# Engineering a minibinder against a plant peroxiredoxin

The target was a glutaredoxin-dependent peroxiredoxin from Mesangiospermae.

Target sequence: MATVATAGARALAVPRRAFLATRTKQISFLSTSLKMGFNLLQLRSTAPATARKNLIIRAARIESQGVSLGFRAPHFELPEPLTGKMWKLEDFESYPALLVMFICNHCPFVKHLQKDIVKLSNFYMKKGLAVVAISSNSVATHPQDGPEFMAEEAKLFNYPFPYLYDESQDVARDFGAACTPEFFLFKKDGRRPFQLVYHGQFDDSRPSNNLPVTGRDIRLAIECVLSGQPVSSNQKPSVGCSIKWHPQTVQ

Starting binder sequence: QEEESGFMSLNAFYSRIENPRRRLEAMRRRVAGLLRYMQSKEGEEQANLRRRYRRMQRELRELEREVRQ

Folding the sequences together gives this model.
Amino acid sequence: MATVATAGARALAVPRRAFLATRTKQISFLSTSLKMGFNLLQLRSTAPATARKNLIIRAARIESQGVSLGFRAPHFELPEPLTGKMWKLEDFESYPALLVMFICNHCPFVKHLQKDIVKLSNFYMKKGLAVVAISSNSVATHPQDGPEFMAEEAKLFNYPFPYLYDESQDVARDFGAACTPEFFLFKKDGRRPFQLVYHGQFDDSRPSNNLPVTGRDIRLAIECVLSGQPVSSNQKPSVGCSIKWHPQTVQ
Amino acid sequence: QEEESGFMSLNAFYSRIENPRRRLEAMRRRVAGLLRYMQSKEGEEQANLRRRYRRMQRELRELEREVRQ
Repeated sequence: MATVATAGARALAVPRRAFLATRTKQISFLSTSLKMGFNLLQLRSTAPATARKNLIIRAARIESQGVSLGFRAPHFELPEPLTGKMWKLEDFESYPALLVMFICNHCPFVKHLQKDIVKLSNFYMKKGLAVVAISSNSVATHPQDGPEFMAEEAKLFNYPFPYLYDESQDVARDFGAACTPEFFLFKKDGRRPFQLVYHGQFDDSRPSNNLPVTGRDIRLAIECVLSGQPVSSNQKPSVGCSIKWHPQTVQ
Repeated sequence: QEEESGFMSLNAFYSRIENPRRRLEAMRRRVAGLLRYMQSKEGEEQANLRRRYRRMQRELRELEREVRQ
């Protein structure tokens, strides 16, 4: 009995708790009462208030996941809260390029980029880029991300693109979206369907690092698509808040 | 003030979900979320949210009756 407990206790003890976004390991097993001291030692819960704020920021932060380039744009048909209009993938078929963004109202990573997302969209929509934004966050836990607040946000910031509500979260799952903000840039060659050519960050700017927002990475990708040049395969993942999935109700 | 100017009512917005069980689920999530949000606020903001919450509850109960039919 003692030998088994030693092996299992402890690959799981610390690595993912502050993180919570990826609990890939189950606790293989336990001697619970005796190990309370170990857990306290590993957690160091005596951190000052500033460190607690930093921990909360880290716990909310995740990166977008890899999705294969060439991935065909999934179908969607979603309402725009501001207008009541339904929008579907087919509405964008006349455009040579489509940018799909997963965003929300509450996320500080989205708020950090928001003004420059609007500027970039206004600029490239005149050059043949279609743009659509989607929020998939659960209103059960984040009501400020829900449809009437989405309509208020779109109006307040003059979003030039439709801002669509994915209540079922099926569209987020179909895209493989994990965070906000997350960017999917698709290219269309004639009659071929939209295919993913860029799935990376807006730029290196973060709320925490004080780098100016430039949109360097995403602008480069958009320029390549619109000029018929290949997009670099070296693409850095987006960093943002996790998409807030609906809570599961037992029974 | 009138959040409904420029916005769809709850029932009109959710009527686009064709499956009635999914539509009920979506509306229940919204009503539950608004309750929590309202309870985290105070004063005039809470009073405004309470009025919206009560309206949404009425719409949800109406949909529950219709789906049971």

Every structure here was modelled, and every effect on binding came from a computed interface score rather than an experiment.

## Helix 1 and the N-terminal loop

Step 1 made the substitution R16->M in binder helix 1, and predicted affinity fell. Arginine had lain against target M86 and hydrogen-bonded to the backbone of target G84. In a shifted pose, methionine touched both residues and target P79, but its side chain could not donate a hydrogen bond, which may explain the loss. The starting binder remained the best design so far.

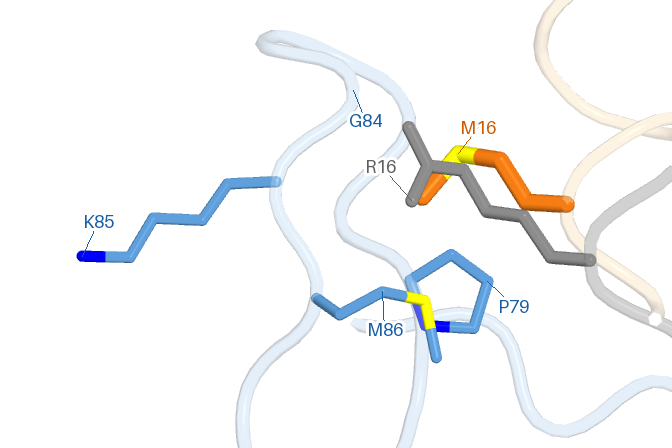
R16->M near target P79, G84 and M86, with the old side chain in gray, the new one in orange and target residues in blue. These views use one predicted model apiece and draw its polar contacts as dashes; the discussion ignores those that don't recur across predictions.

Step 2 combined F7->G/L63->F, in the N-terminal loop and helix 3, and was far inferior by the score. Binder F7 had rested on target E148 and E152, whereas L63 had made no consistent contact. The variant could not be placed reliably and was dropped. Trading an aromatic ring for flexible glycine was a plausible cause, although the two substitutions were not tested apart.

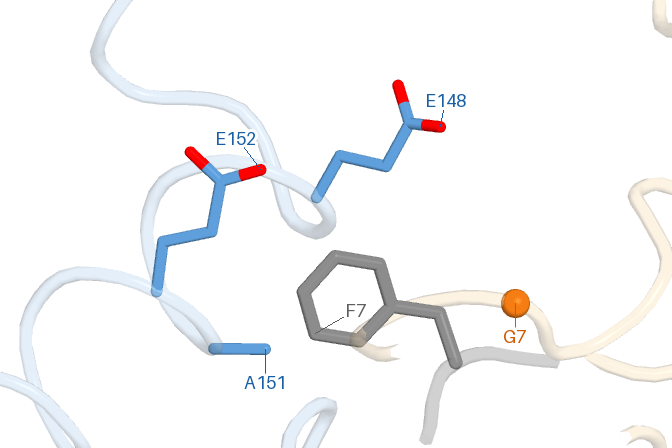
F7->G beside target E148, A151 and E152.

## Helix 2 and the segments preceding it

In step 3, G33->A in helix 2 was predicted to diminish binding greatly. Glycine had only grazed target V139, A140 and P143, and with alanine no dependable pose emerged. The helix probably approached the target too closely here to admit even a methyl group. Glycine stayed.

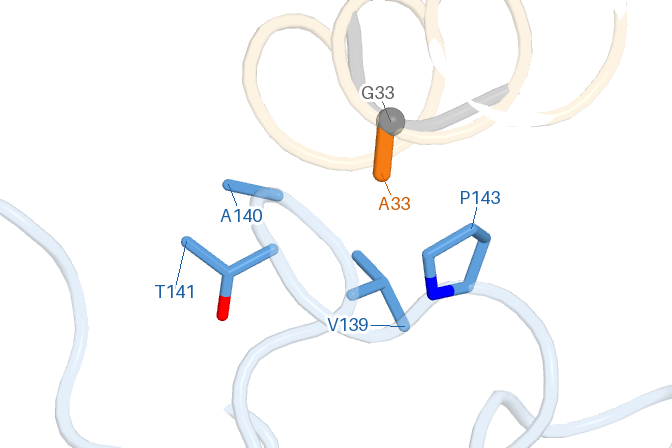
G33->A overlaid on the earlier pose, near target V139, A140 and P143.

Step 4 tried F7->L/R22->G, and predicted affinity fell steeply. The pair removed the ring lying against target E148 and E152, along with a helix 2 arginine that had brushed target S168 and D170. A smaller side chain in the loop or a helix loosened by glycine could each have contributed, but the pose was too uncertain to tell. Neither substitution was kept.

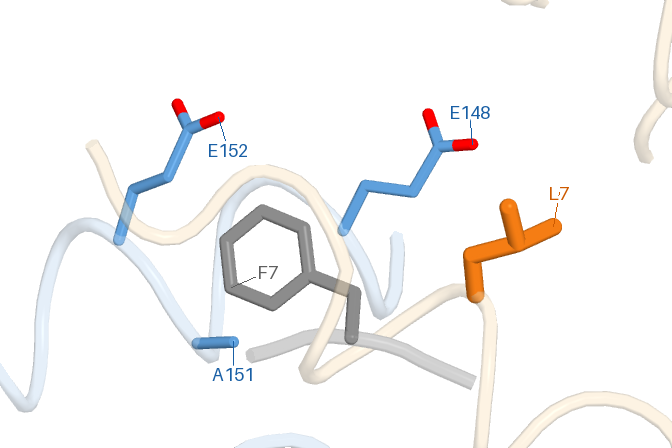
F7->L beside target E148, A151 and E152.

Step 5, R30->K in helix 2, proved far inferior by the score and was discarded. Arginine had contacted target V139 and P147 and formed a salt bridge with target E148. Lysine preserved the charge yet gave no trustworthy pose, suggesting that positive charge alone did not satisfy this site.

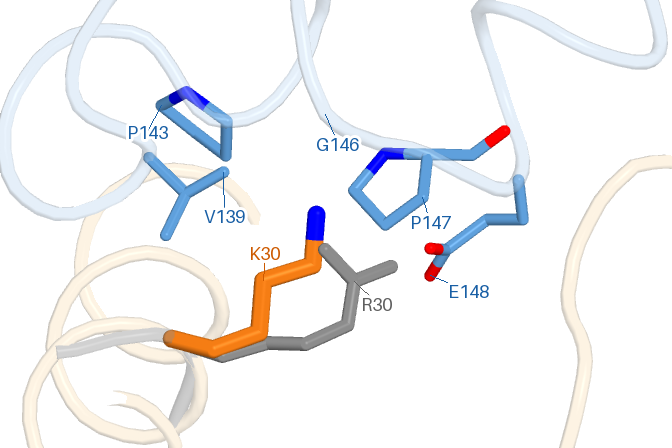
R30->K overlaid on the earlier pose, near target V139, P147 and E148.

Step 6 introduced G33->K, and predicted affinity dropped sharply. A long, charged side chain replaced the glycine facing target V139, A140 and P143, and the binder's placement became uncertain. Together with the alanine result, this pointed to a lack of room, and G33 was again retained.

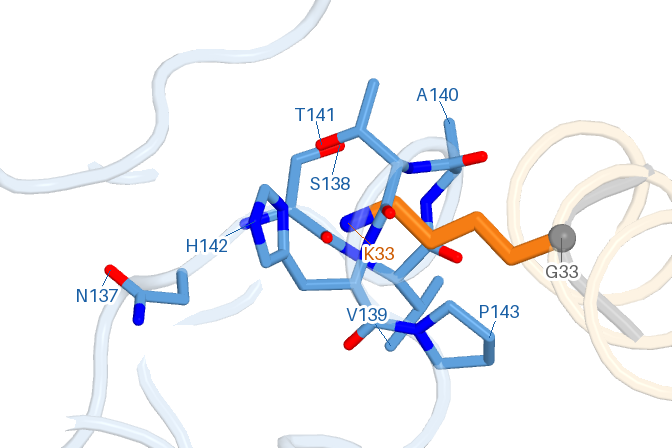
G33->K overlaid on the earlier pose, along target N137 to P143.

Step 7 paired A26->S/R30->A in helix 2 and left predicted affinity about unchanged. Serine kept the contact with target E167 and added a hydrogen bond to it, while alanine at position 30 gave up the salt bridge and scarcely reached target V139. As the pose shifted, binder R52 took over from Y37 against target F149. The gains may have offset the losses, so R30 appeared replaceable, but the pair was not carried forward.

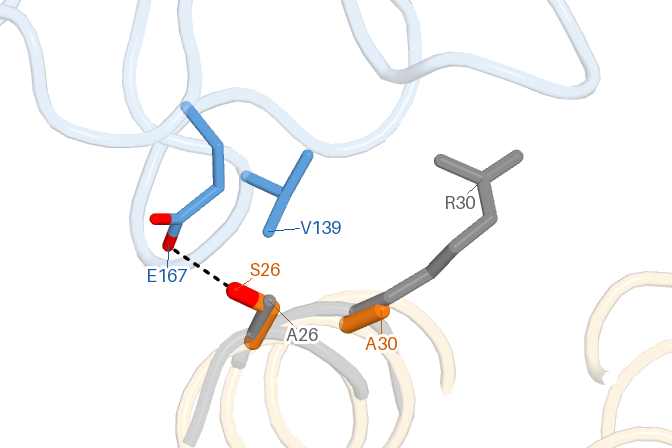
A26->S/R30->A near target V139 and E167, with the old binder overlaid on the new pose.

With F7->K/R16->E in step 8, predicted affinity fell far below that of the best design so far. The loop lost its aromatic ring, and helix 1 lost its hydrogen-bond donor to target G84, a role glutamate could not fill. No reliable pose was available to separate these effects, and the variant was set aside.

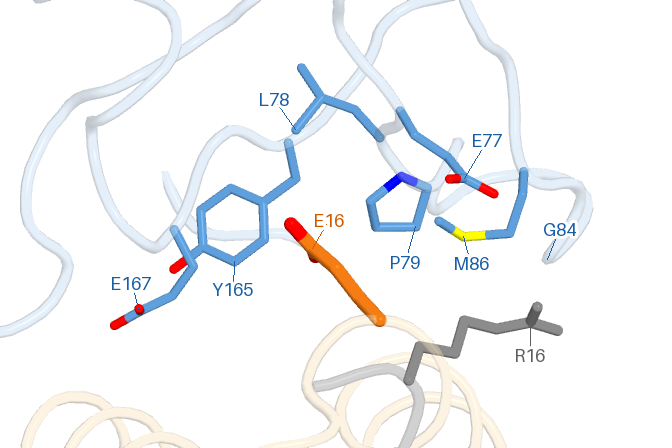
R16->E overlaid on the earlier pose, near target P79, G84 and M86.

Step 9 placed R29->D in helix 2 and was predicted to diminish binding severely. Arginine had lain against target A140, hydrogen-bonded to target H246 and formed a salt bridge with target E167. Aspartate, which yielded no convincing pose, was probably too short for these partners and may have been repelled by E167. The starting binder was still the best design so far.

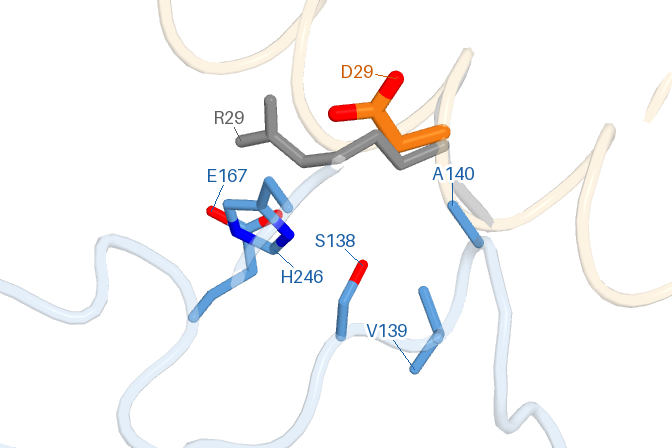
R29->D overlaid on the earlier pose, near target A140, E167 and H246.

## Helix 2 and the loop following it

Step 10 made K41->A in the loop after helix 2, and predicted affinity rose. Neither lysine nor alanine held a steady contact with the target. The pose shifted and binder R30 lost its contact with target P147, but the contacts did not explain the gain. This variant became the best design so far.

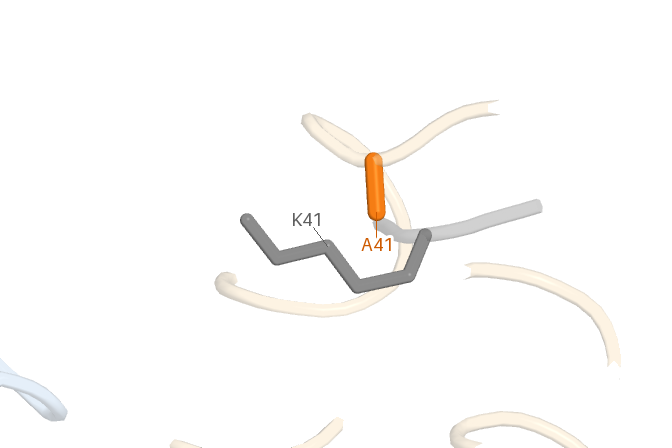
K41->A, with no target residue near enough to be drawn.

Step 11 added R36->Q in helix 2, which was inferior by the score. Arginine had touched target T141 and P143, whereas glutamine reached only P143 and the binder adopted a different pose. The longer side chain may have helped to orient the helix, and R36 was kept.

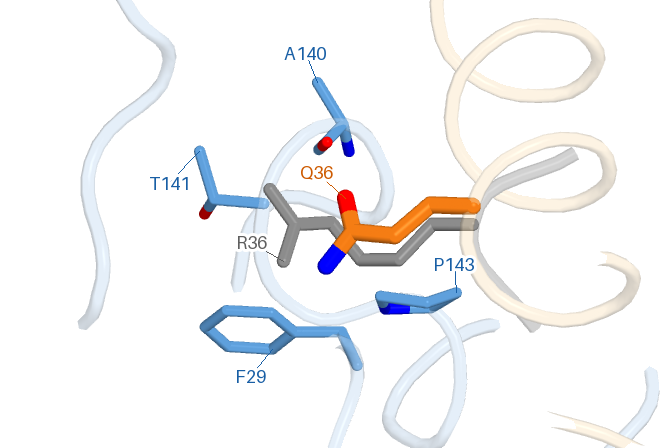
R36->Q near target T141 and P143, with the old binder overlaid on the new pose.

Step 12 tested R30->Y, which was predicted to boost binding greatly. Arginine's salt bridge with target E148 gave way to tyrosine packing across target V139, P143, G146 and P147. A broad ring probably suited this largely nonpolar patch better than flexible, charged arginine or lysine, and covered surface that alanine could not reach.

The pose also shifted. Binder R16 settled against target G84, binder L34 replaced Y37 at target F149, and binder R36 hydrogen-bonded to the backbone of target A140, while binder R22 lost a salt bridge with target D170. Y30 joined A41 in the best design so far.

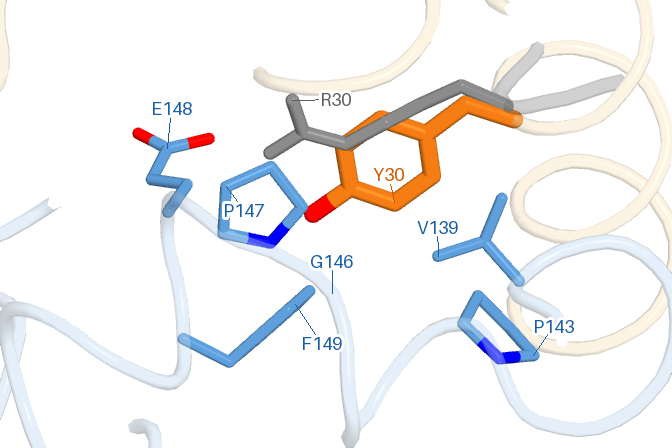
R30->Y near target V139, P143, G146 and P147, with the old binder overlaid on the new pose.

## Around the target helix bearing E148 and F149

Step 13 made F7->L alone, and predicted affinity fell heavily. In the best design so far, the loop phenylalanine had spanned target P81, P147, E148 and A151, of which leucine retained only A151. The binder also moved, losing the packing of its R16 against target G84 and of its L34 against target F149. Hydrophobicity thus seemed insufficient without the ring's size and shape, consistent with the earlier pairs that removed F7. Phenylalanine stayed.

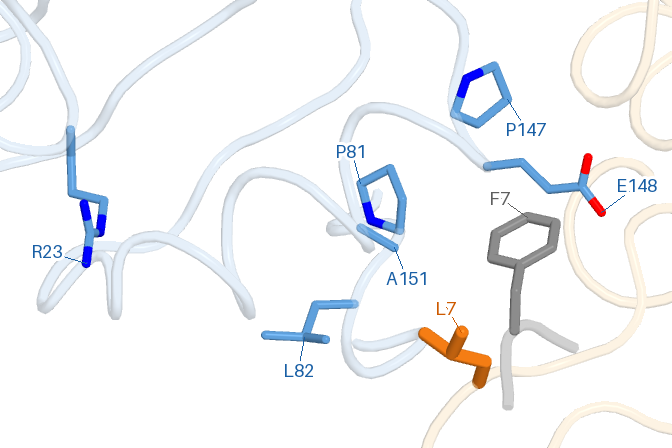
F7->L near target P81, P147, E148 and A151.

In step 14, Y37->H in helix 2 made no appreciable difference to the score and was not adopted. Tyrosine had contacted target P143 and Q144, while the smaller histidine reached only P143. In the adjusted pose, binder L34 moved from target F149 to P143. The site apparently tolerated a smaller ring.

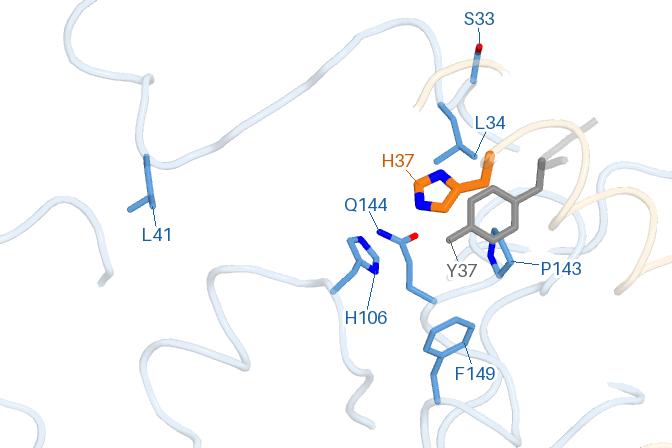
Y37->H near target P143, Q144 and F149.

Step 15 combined R16->H/Y37->W and was superior by the score. Histidine stayed against target P79 and M86 but lost the contact and hydrogen bond with target G84. Tryptophan kept target P143 and Q144 and, in a shifted pose, also reached target F149. Its larger ring offered a plausible explanation, although neither substitution was tested alone. Both were carried forward.

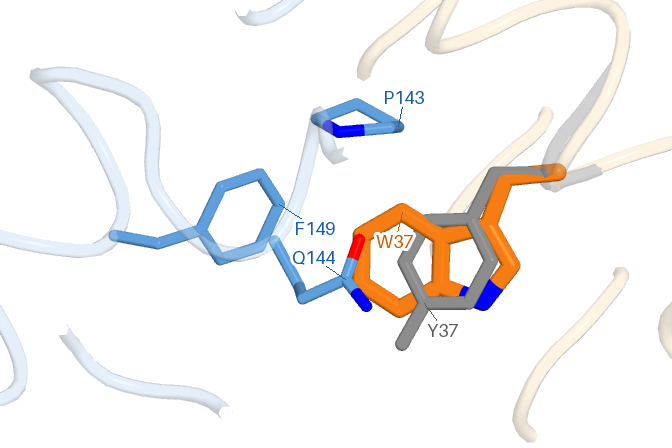
Y37->W near target P143, Q144 and F149, with the old binder overlaid on the new pose.

Step 16 introduced R52->G in helix 3, and predicted affinity plunged. Arginine had lain against target E148 and F149 and formed salt bridges with target E148 and E152. Glycine removed the side chain that complemented this acidic patch and may also have weakened the helix. The variant had no reliable pose and was rejected.

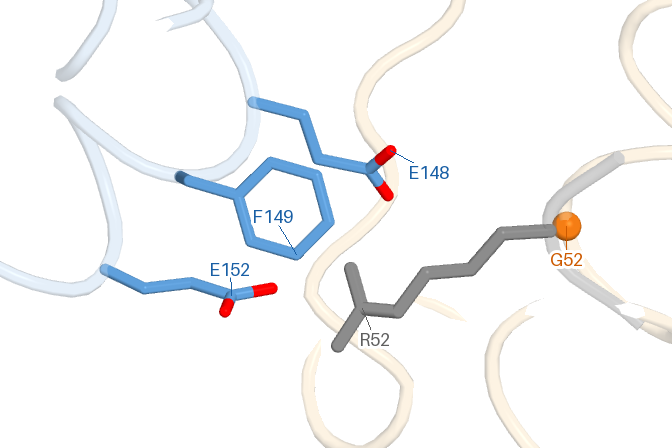
R52->G overlaid on the earlier pose, near target E148, F149 and E152.

## The whole interface

The best design overall came from step 15. It carried R16->H/R30->Y/Y37->W/K41->A, had a confidently modelled interface and was far superior to the starting binder by the score.

Final binder sequence: QEEESGFMSLNAFYSHIENPRRRLEAMRRYVAGLLRWMQSAEGEEQANLRRRYRRMQRELRELEREVRQ

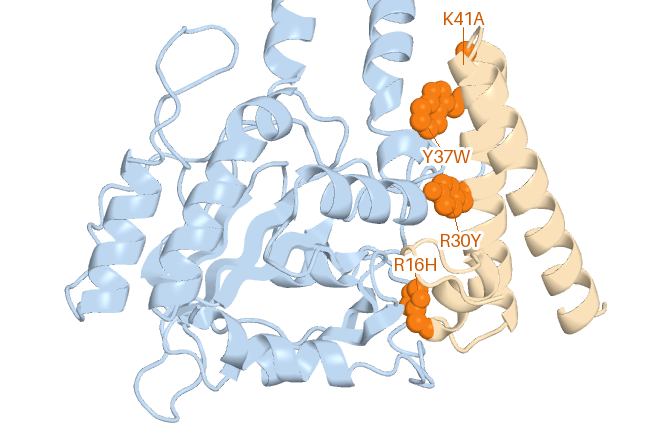
The final complex, with the target in pale blue, the binder in pale orange and side chains that differ from the start as orange spheres.

The predictions favored aromatic side chains over the target surface around P143, P147 and F149. The clearest cases were binder F7 and Y30, the latter also hydrogen-bonding to the backbone of target E148 in the final model. Binder W37 extended this coverage, though its benefit was seen only together with H16. Binder F13 lay against target P79, P81, P147 and Y165 but was never varied.

Around these rings, the predictions favored arginines facing acidic residues, with binder R29 at target E167 and binder R52 at target E148 and E152. They also preferred glycine at binder position 33, arginine over glutamine at 36 and, for no evident reason, alanine over lysine at 41. By the score, the changes to avoid were adding a side chain at 33, removing the ring at 7, reversing the charge at 29, and placing methionine at 16, lysine at 30 or glycine at 52.